# Side-chain changes in a nanobody designed against a Helicobacter DUF493 protein

A loop tyrosine lay at the center of the site modelled on the target, a DUF493 domain-containing protein from Helicobacter. It offered the nanobody both a surface for packing and a backbone for hydrogen bonding. All structures and binding effects described here were computed, and none was measured.

Target sequence: MQHIEGKPDITYPCQWEYRIVGEKQHRIEEIVGDIMQKPYYLEVKNHSSGGRFVSMHLSTMVDSEEERNEIFSKLANHKEIKMVI

Starting nanobody: QVQLVESGGGSVQAGGSLRLSCVASGDISSISIMGWFRQAPGKEREGVAALRKYNGKTYYADSVKGRFTVSLDNAKNTVYLQMNSLKPEDTALYYCAATRRLWDYGIPEERFSYWGQGTQVTVSA

The two are predicted to dock like this:
Amino acid sequence: MQHIEGKPDITYPCQWEYRIVGEKQHRIEEIVGDIMQKPYYLEVKNHSSGGRFVSMHLSTMVDSEEERNEIFSKLANHKEIKMVI
Amino acid sequence: QVQLVESGGGSVQAGGSLRLSCVASGDISSISIMGWFRQAPGKEREGVAALRKYNGKTYYADSVKGRFTVSLDNAKNTVYLQMNSLKPEDTALYYCAATRRLWDYGIPEERFSYWGQGTQVTVSA
């Protein structure tokens, strides 16, 4: 059987979660609110041990790989977002 | 992107009833929760009632539970607040609010993104 190299086998629509790291919770909330055009959950996950960063989880139903990647890109390219996983 | 217009405010004697309406327009297809807030003179704005559009789940402040009812007409994109057994302490400017954000508990003001201009409710003794 030949192994097919490529993308993960994901069935859409599906619930997708992003982990977002930044310095200010209220700024993450505003940025996410501006980006999201559909219903979403956004909750604090934790703060860094020194309190410098906050980690928040964004969860939403994504209809396609294109939508999933578009949301990722808008978050990751924002200058006030330190990391998106 | 989302506009909210309230109506139905007015003056009423204690024990009376009013129904507030809030019509939503614009990019409203993805709104998750609509609700009502109020602010009395010299007080902080407080959540009154909210409704999750998808499943109709409702949330109420303890001070209005059993007296106020929030409801939605999906066809008209209108949320209502039926206010019964009104008391003078219900006197306030009432705001409609909406958001695409979801949560499981309460009516947290900071999570609402869109706001109306408010409609005055005055309840005389």
């Amino acid at each position: 059987m030949q192994h097919i190299e490529g993308k993960p086998d994901i069935t859409y629509p599906c619930q997708w979660e992003y982990r977002i790291v930044g310095e200010k919770q209220h700024r993450i909330e505003e940025i996410v609110g501006d980006i999201m055009q559909k219903p979403y959950y956004l909750e604090v996950k934790n703060h860094s041990s020194g309190g410098r960063f906050v980690s928040m989880h964004l969860s939403t139903m994504v209809d396609s790989e294109e939508e999933r990647n578009e949301i990722f890109s808008k978050l990751a390219n924002h200058k006030e977002i330190k990391m998106v996983i | 992107q989302v506009q909210l217009v309230e109506s139905g405010g007015g003056s009423v004697q204690a024990g009376g009833s009013l129904r507030l309406s809030c019509v939503a327009s614009g990019d409203i297809s993805s709104i998750s929760i609509m609700g009502w807030f109020r602010q009395a003179p010299g007080k902080e704005r407080e959540g009154v009632a909210a409704l999750r559009k998808y499943n109709g789940k409702t949330y109420y402040a303890d001070s209005v539970k059993g007296r106020f009812t929030v409801s939605l007409d999906n066809a008209k994109n209108t949320v209502y607040l039926q206010m019964n057994s009104l008391k003078p302490e219900d006197t306030a400017l009432y705001y409609c609010a909406a958001t695409r954000r979801l949560w499981d508990y309460g009516i947290p003001e900071e999570r609402f993104s869109y706001w109306g201009q408010g409609t005055q409710v005055t309840v005389s003794a």

Residues are numbered sequentially along each chain, without an antibody numbering scheme. The tyrosine, Y40, ended a target loop (M36 to Y40) between a helix bearing E29, E30 and D34 and a strand beginning at Y41. The starting nanobody met this surface with S30 in CDR1 and R100, R101, L102 and R111 in CDR3. Each trial altered the best design so far, termed the reference, and was compared with it.

## Trial 1: S32G/R52K/R101H/L102F

S32G/R52K/R101H/L102F scored far below the reference, and the variant could not be placed reliably on the target. Binder R101 had formed a salt bridge with target E29 and L102 had packed against target Y40 and Y41, whereas S32 (CDR1) and R52 (CDR2) made only glancing contacts. Histidine, shorter than arginine and mostly neutral, probably could not maintain the bridge, although no change was tested alone.

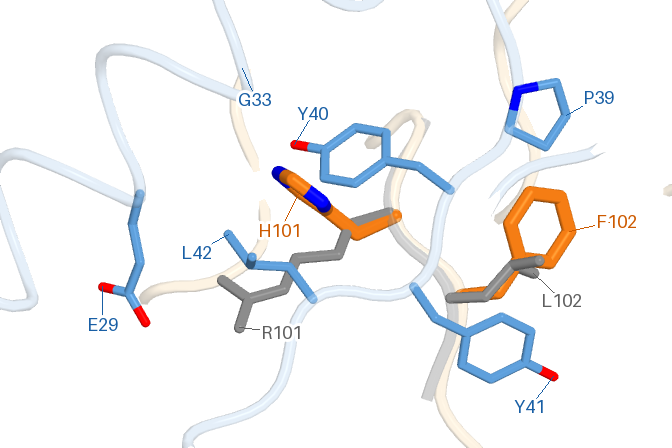
L102F and R101H are laid onto the reference pose, with old side chains gray, new ones orange and target residues, including E29, Y40 and Y41, blue. Here and below, any dashes link polar atoms that lie close in one sampled model; a bond that most other predictions lack is treated as absent in the text.

## Trial 2: S32I/R101S/D104L/R111M

S32I/R101S/D104L/R111M was predicted to weaken binding greatly and gave no dependable pose. Binder S32 and D104 had only brushed the target, but R101 and R111 had paired with target E29 and E43, respectively. Removing the positive partners of both glutamates was a plausible cause.

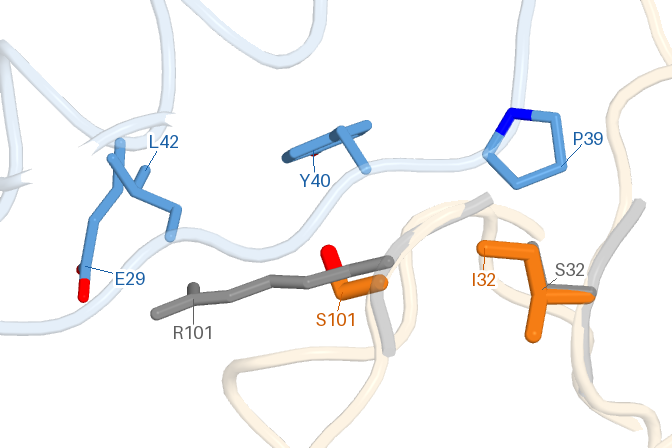
R101S and S32I are overlaid on the reference pose near target E29, P39 and L42.

## Trial 3: R100S/R111S

With R100S/R111S, the design scored far below the reference and its placement became uncertain. Binder R100 had lain along target Q37, K38 and Y40, with a main-chain hydrogen bond to Y40. Serine could in principle keep that bond but would cover little of the loop. This loss could not be separated from that of the R111 bridge to target E43.

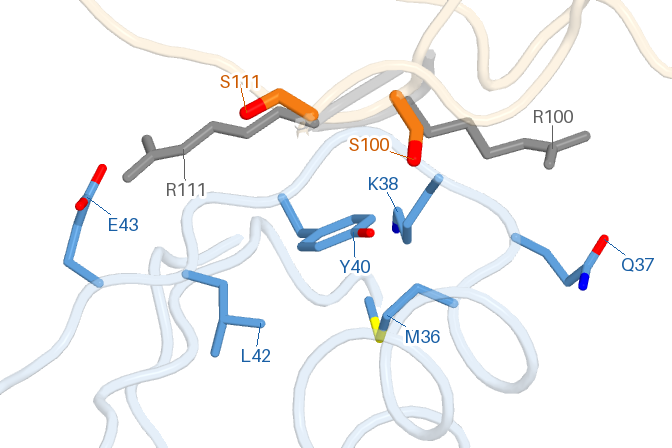
R100S and R111S appear on the reference pose with target Q37, K38, Y40 and E43.

## Trial 4: L102Y/D104V

L102Y/D104V was predicted to weaken binding sharply, leaving no well-defined complex. Binder L102 had packed against target Y40 and Y41 while its backbone bonded to that of Y40, and binder D104 had merely grazed Y41. A rigid aromatic ring may have fitted poorly where the two backbones met, though loss of the aspartate could also have mattered.

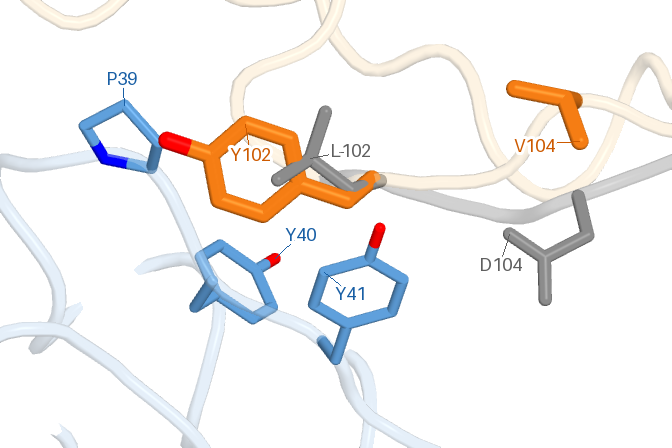
L102Y and D104V are set on the reference pose beside target P39, Y40 and Y41.

## Trial 5: S30Q/R100K/L102T/W103Y

The S30Q/R100K/L102T/W103Y variant scored far below the reference, with no trustworthy pose. Binder S30 had hydrogen-bonded to the backbone of target Q37, while W103 was peripheral. Lysine kept the charge of R100 without its flat guanidinium group, and threonine offered less nonpolar surface than L102. Several modest mismatches along the target loop may have added up.

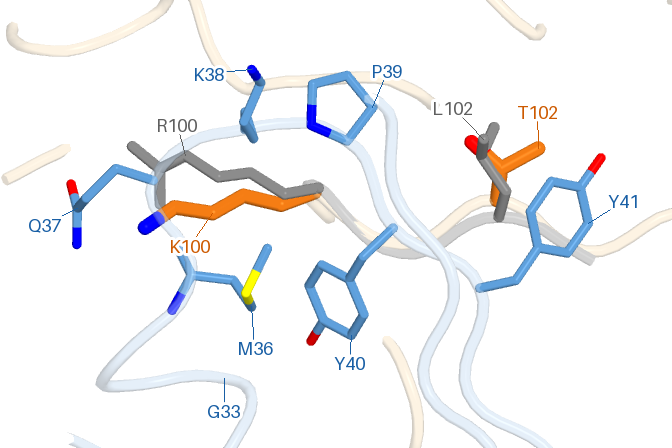
L102T and R100K are shown on the reference pose along target Q37 to Y41.

## Trial 6: L102W/D104M

For L102W/D104M, binding was predicted to weaken substantially, and no settled orientation emerged. As in trial 4, an aromatic residue replaced the leucine lying against target Y40 and Y41, and a nonpolar one replaced binder D104. Crowding at position 102 would explain both results, but so would a need for the aspartate.

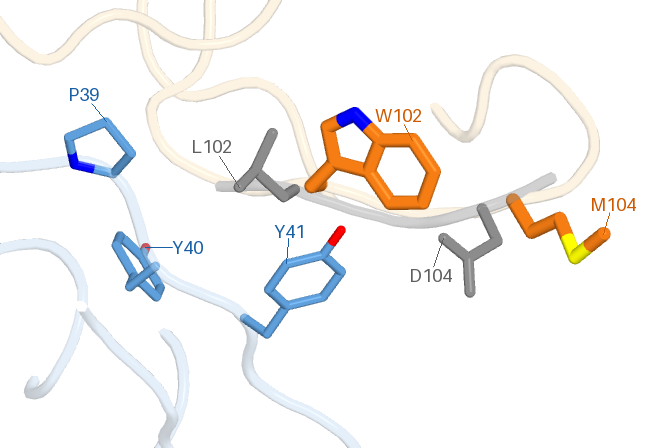
L102W and D104M are superimposed on the reference pose by target P39, Y40 and Y41.

## Trial 7: S30R/R100W/R101G/L102F

S30R/R100W/R101G/L102F scored far below the reference, and its contacts could not be assigned. Every replaced residue had engaged the target loop. Glycine removed the side chain that reached target E29 and probably loosened CDR3, while the flanking aromatic rings may have been hard to accommodate around target Y40.

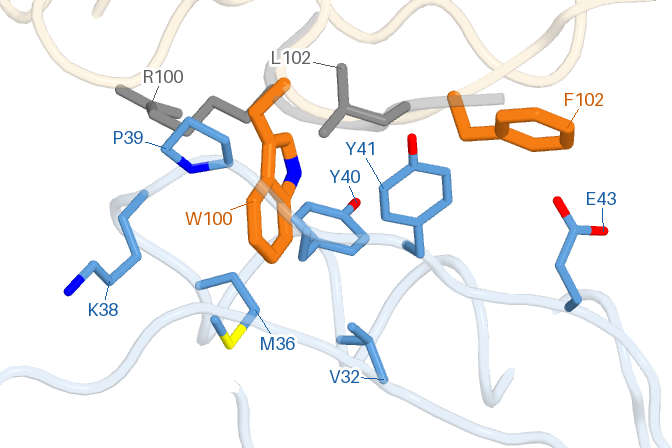
L102F and R100W are drawn on the reference pose with target M36, K38, Y40 and Y41.

## Trial 8: S30N/S32P/R52H/D104P

S30N/S32P/R52H/D104P was predicted to weaken binding, though less severely than the preceding changes, and the pose was again doubtful. Binder S30 had bonded to target Q37, while the other replaced residues had skimmed target P39 or Y41. Proline restricts the backbone and lacks an amide hydrogen, so it may have distorted CDR1 or CDR3.

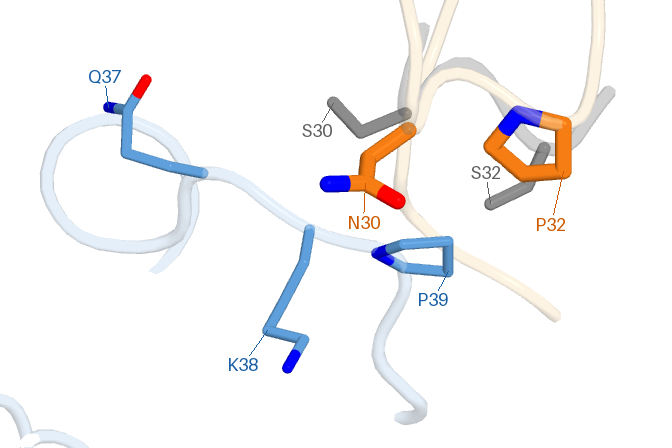
S30N and S32P are shown with target Q37, K38 and P39.

## Trial 9: R101L/L102S/D104N/I107V

The combination R101L/L102S/D104N/I107V scored far below the reference and yielded no credible complex. Leucine could reproduce neither the salt bridge from binder R101 to target E29 nor arginine's side-chain hydrogen bonding, and serine at 102 offered little packing for the target tyrosines. These losses seemed the likelier causes, since binder D104 was marginal and I107 had no persistent contact.

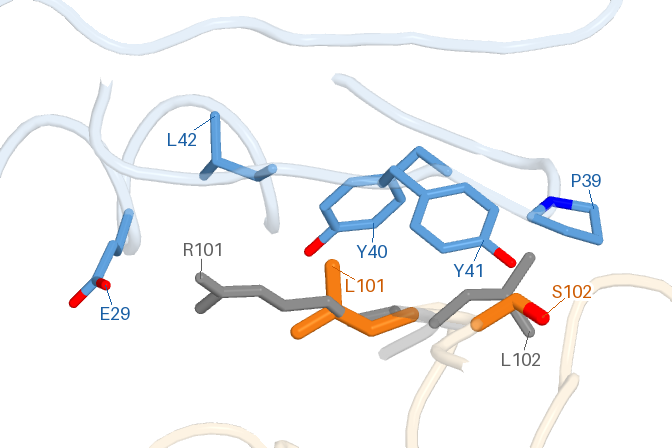
L102S and R101L are placed on the reference pose near target E29, Y40, Y41 and L42.

## Trial 10: D27R/S30N/R52Y/W103G

D27R/S30N/R52Y/W103G was predicted to strengthen binding, and the variant became the reference. Binder N30 kept the hydrogen bond to the target Q37 backbone and extended its packing from K38 to P39. Binder R27 newly brushed Q37, Y52 made no lasting contact, and G103 still grazed target Y41. Elsewhere, binder E110 came to rest against target E29, and R111 lost its bridge to target E43, which therefore appeared dispensable in this design.

Fuller coverage of the loop may have helped, as may a CDR3 freed of a bulky tryptophan, but no single change could be credited.

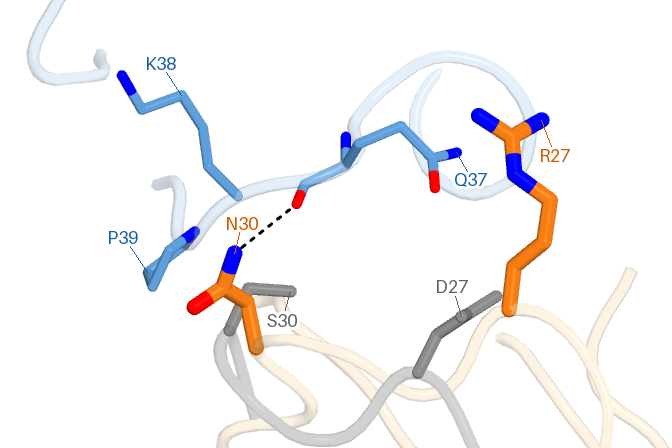
S30N and D27R appear beside target Q37, K38 and P39.

## Trial 11: S32V/S113H

S32V/S113H scored far above the reference, and both changes were carried forward. Binder V32 packed against target P39, which serine had only skimmed. In CDR3, S113 had made faint contact with target G33 and Y40, whereas H113 lay against E30, G33 and D34 and hydrogen-bonded to both the backbone and side chain of D34. Binder L102 stopped packing against target Y40 but kept their main-chain bond.

Valine suits the nonpolar ring of proline, and histidine can occupy the space over a helical glycine while donating a hydrogen bond to a nearby carboxylate. The new hold on the helix was the larger structural difference, but the changes were not tested separately.

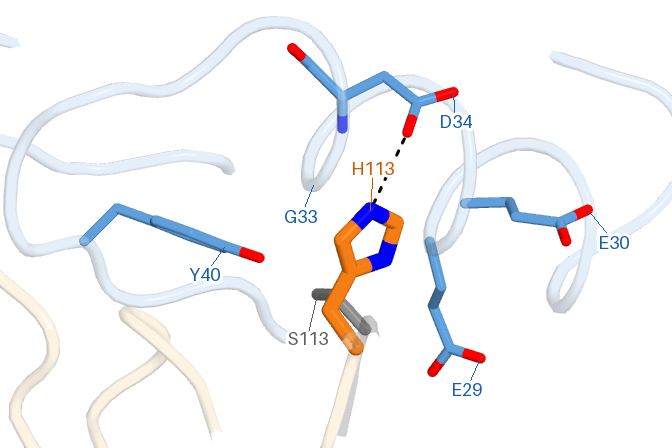
S113H is shown with target E29, E30, G33, D34 and Y40.

## Trial 12: R27K/R101M/L102Y/G103A

R27K/R101M/L102Y/G103A was predicted to weaken binding greatly relative to the new reference, and the pose became unreliable. Binder R27 and G103 had touched the target only lightly. Methionine approached the length of R101 but lacked its charge for target E29 and a donor for the target L42 backbone. Tyrosine again added bulk at position 102, where leucine had fitted against target P39 and Y41.

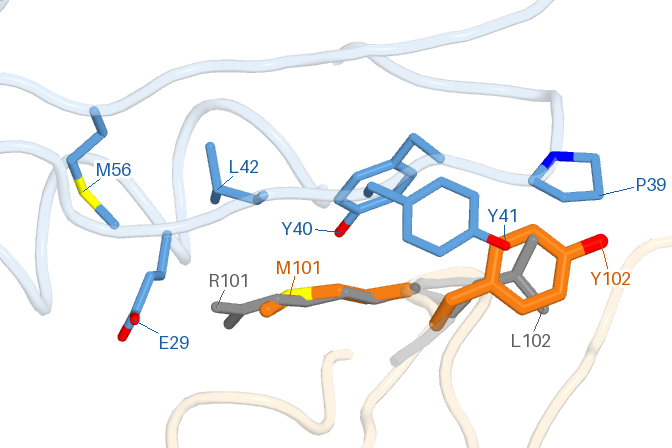
L102Y and R101M are drawn with target E29, P39, Y40, Y41 and L42.

## Trial 13: N30V/V32L/R100Y/R101L

With N30V/V32L/R100Y/R101L, the nanobody scored far below the reference and could not be positioned with confidence. Binder N30 and V32 had both rested on target P39, and the arginines had both packed against target Y40. The more hydrophobic replacements probably suited the site's carboxylates and exposed backbone poorly.

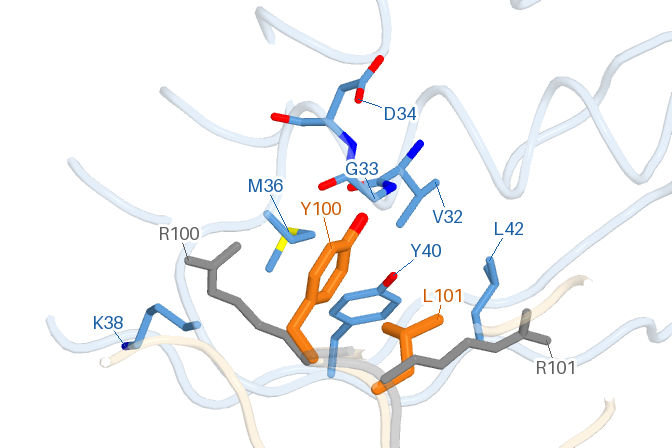
R100Y and R101L are laid onto the reference pose near target D34, K38, Y40 and L42.

## Trial 14: R100F/R101L

R100F/R101L was predicted to weaken binding severely, and the binding mode was unresolved. Replacing the arginine pair was thus enough for a large loss even with binder N30, V32 and H113 retained. Nonpolar side chains might still cover target Y40, but they could not pair with target E29.

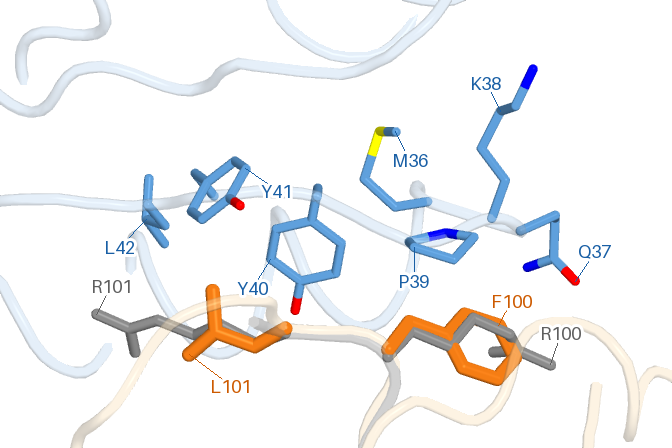
R100F and R101L appear alongside target M36 to L42.

## Trial 15: R100N/R101L

R100N/R101L also scored far below the reference, without a convincing pose. A small polar residue in place of binder R100, which had spanned target Q37, K38 and Y40, fared much as the aromatic ones had. The shared R101L change may have been responsible, although trial 3 suggested that R100 mattered too.

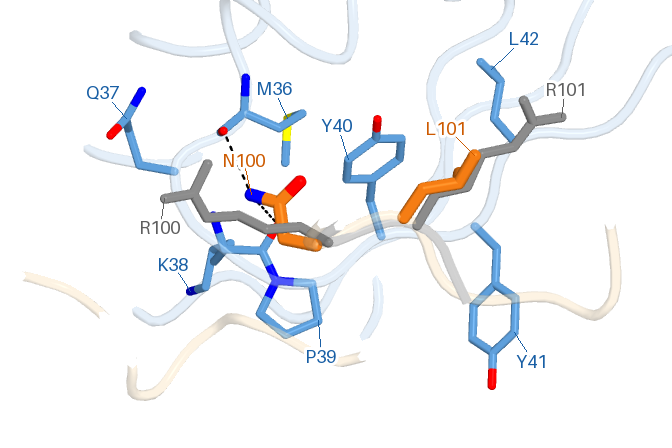
R100N and R101L are shown with target M36 to L42.

## Trial 16: N30S/Y114D

N30S/Y114D was predicted to weaken binding and was not kept. Binder S30 made the same contacts as N30 with target Q37, K38 and P39, and D114 in CDR3 lost only the tyrosine's slight touch on target G33. The contacts did not explain the decline, though a new negative charge near the acidic helix may have contributed.

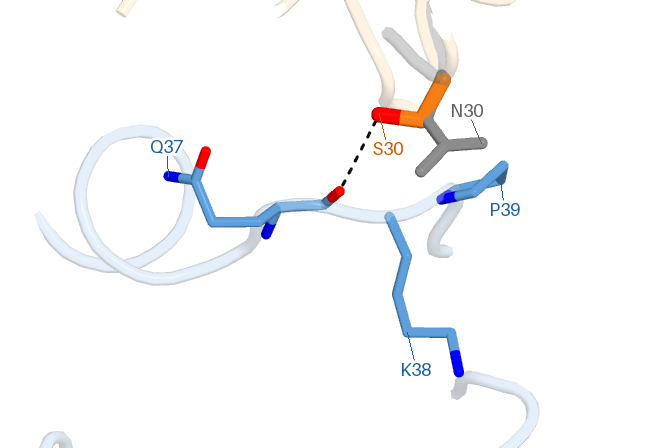
N30S is drawn beside target Q37, K38 and P39.

## Final design: D27R/S30N/S32V/R52Y/W103G/S113H

The best design was that of trial 11, which included the changes from trial 10. It scored far above the starting nanobody, and its interface was predicted with confidence.

Final sequence: QVQLVESGGGSVQAGGSLRLSCVASGRISNIVIMGWFRQAPGKEREGVAALYKYNGKTYYADSVKGRFTVSLDNAKNTVYLQMNSLKPEDTALYYCAATRRLGDYGIPEERFHYWGQGTQVTVSA

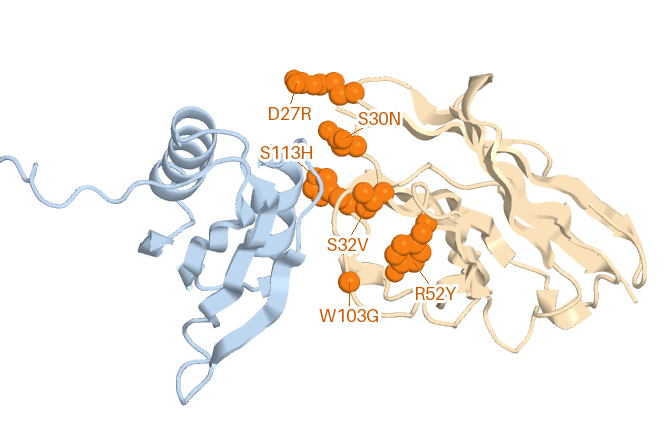
The whole final complex is shown with the target pale blue, the binder pale orange and side chains that differ from the start as orange spheres.

## What the predictions favored

The predictions favored a CDR3 that paired its backbone with target Y40 through binder positions 100 and 102. The preferred side chains were arginine at 100 to lie along the loop, arginine at 101 to reach target E29 and the L42 backbone, and leucine at 102 to fit against target P39 and Y41. Every variant that altered this segment scored far lower, although none altered only one residue.

Around this core, the favored design had a small polar residue at 30 for the target Q37 backbone, a compact nonpolar one at 32 for target P39, and a histidine at 113 to pack on the helix and bond to target D34. Binder positions 27, 52 and 103 accepted substantial changes. The predictions argued against replacing either core arginine and against aromatic or small polar residues at 102. More tentatively, they disfavored prolines at 32 and 104 and an acidic residue at 114.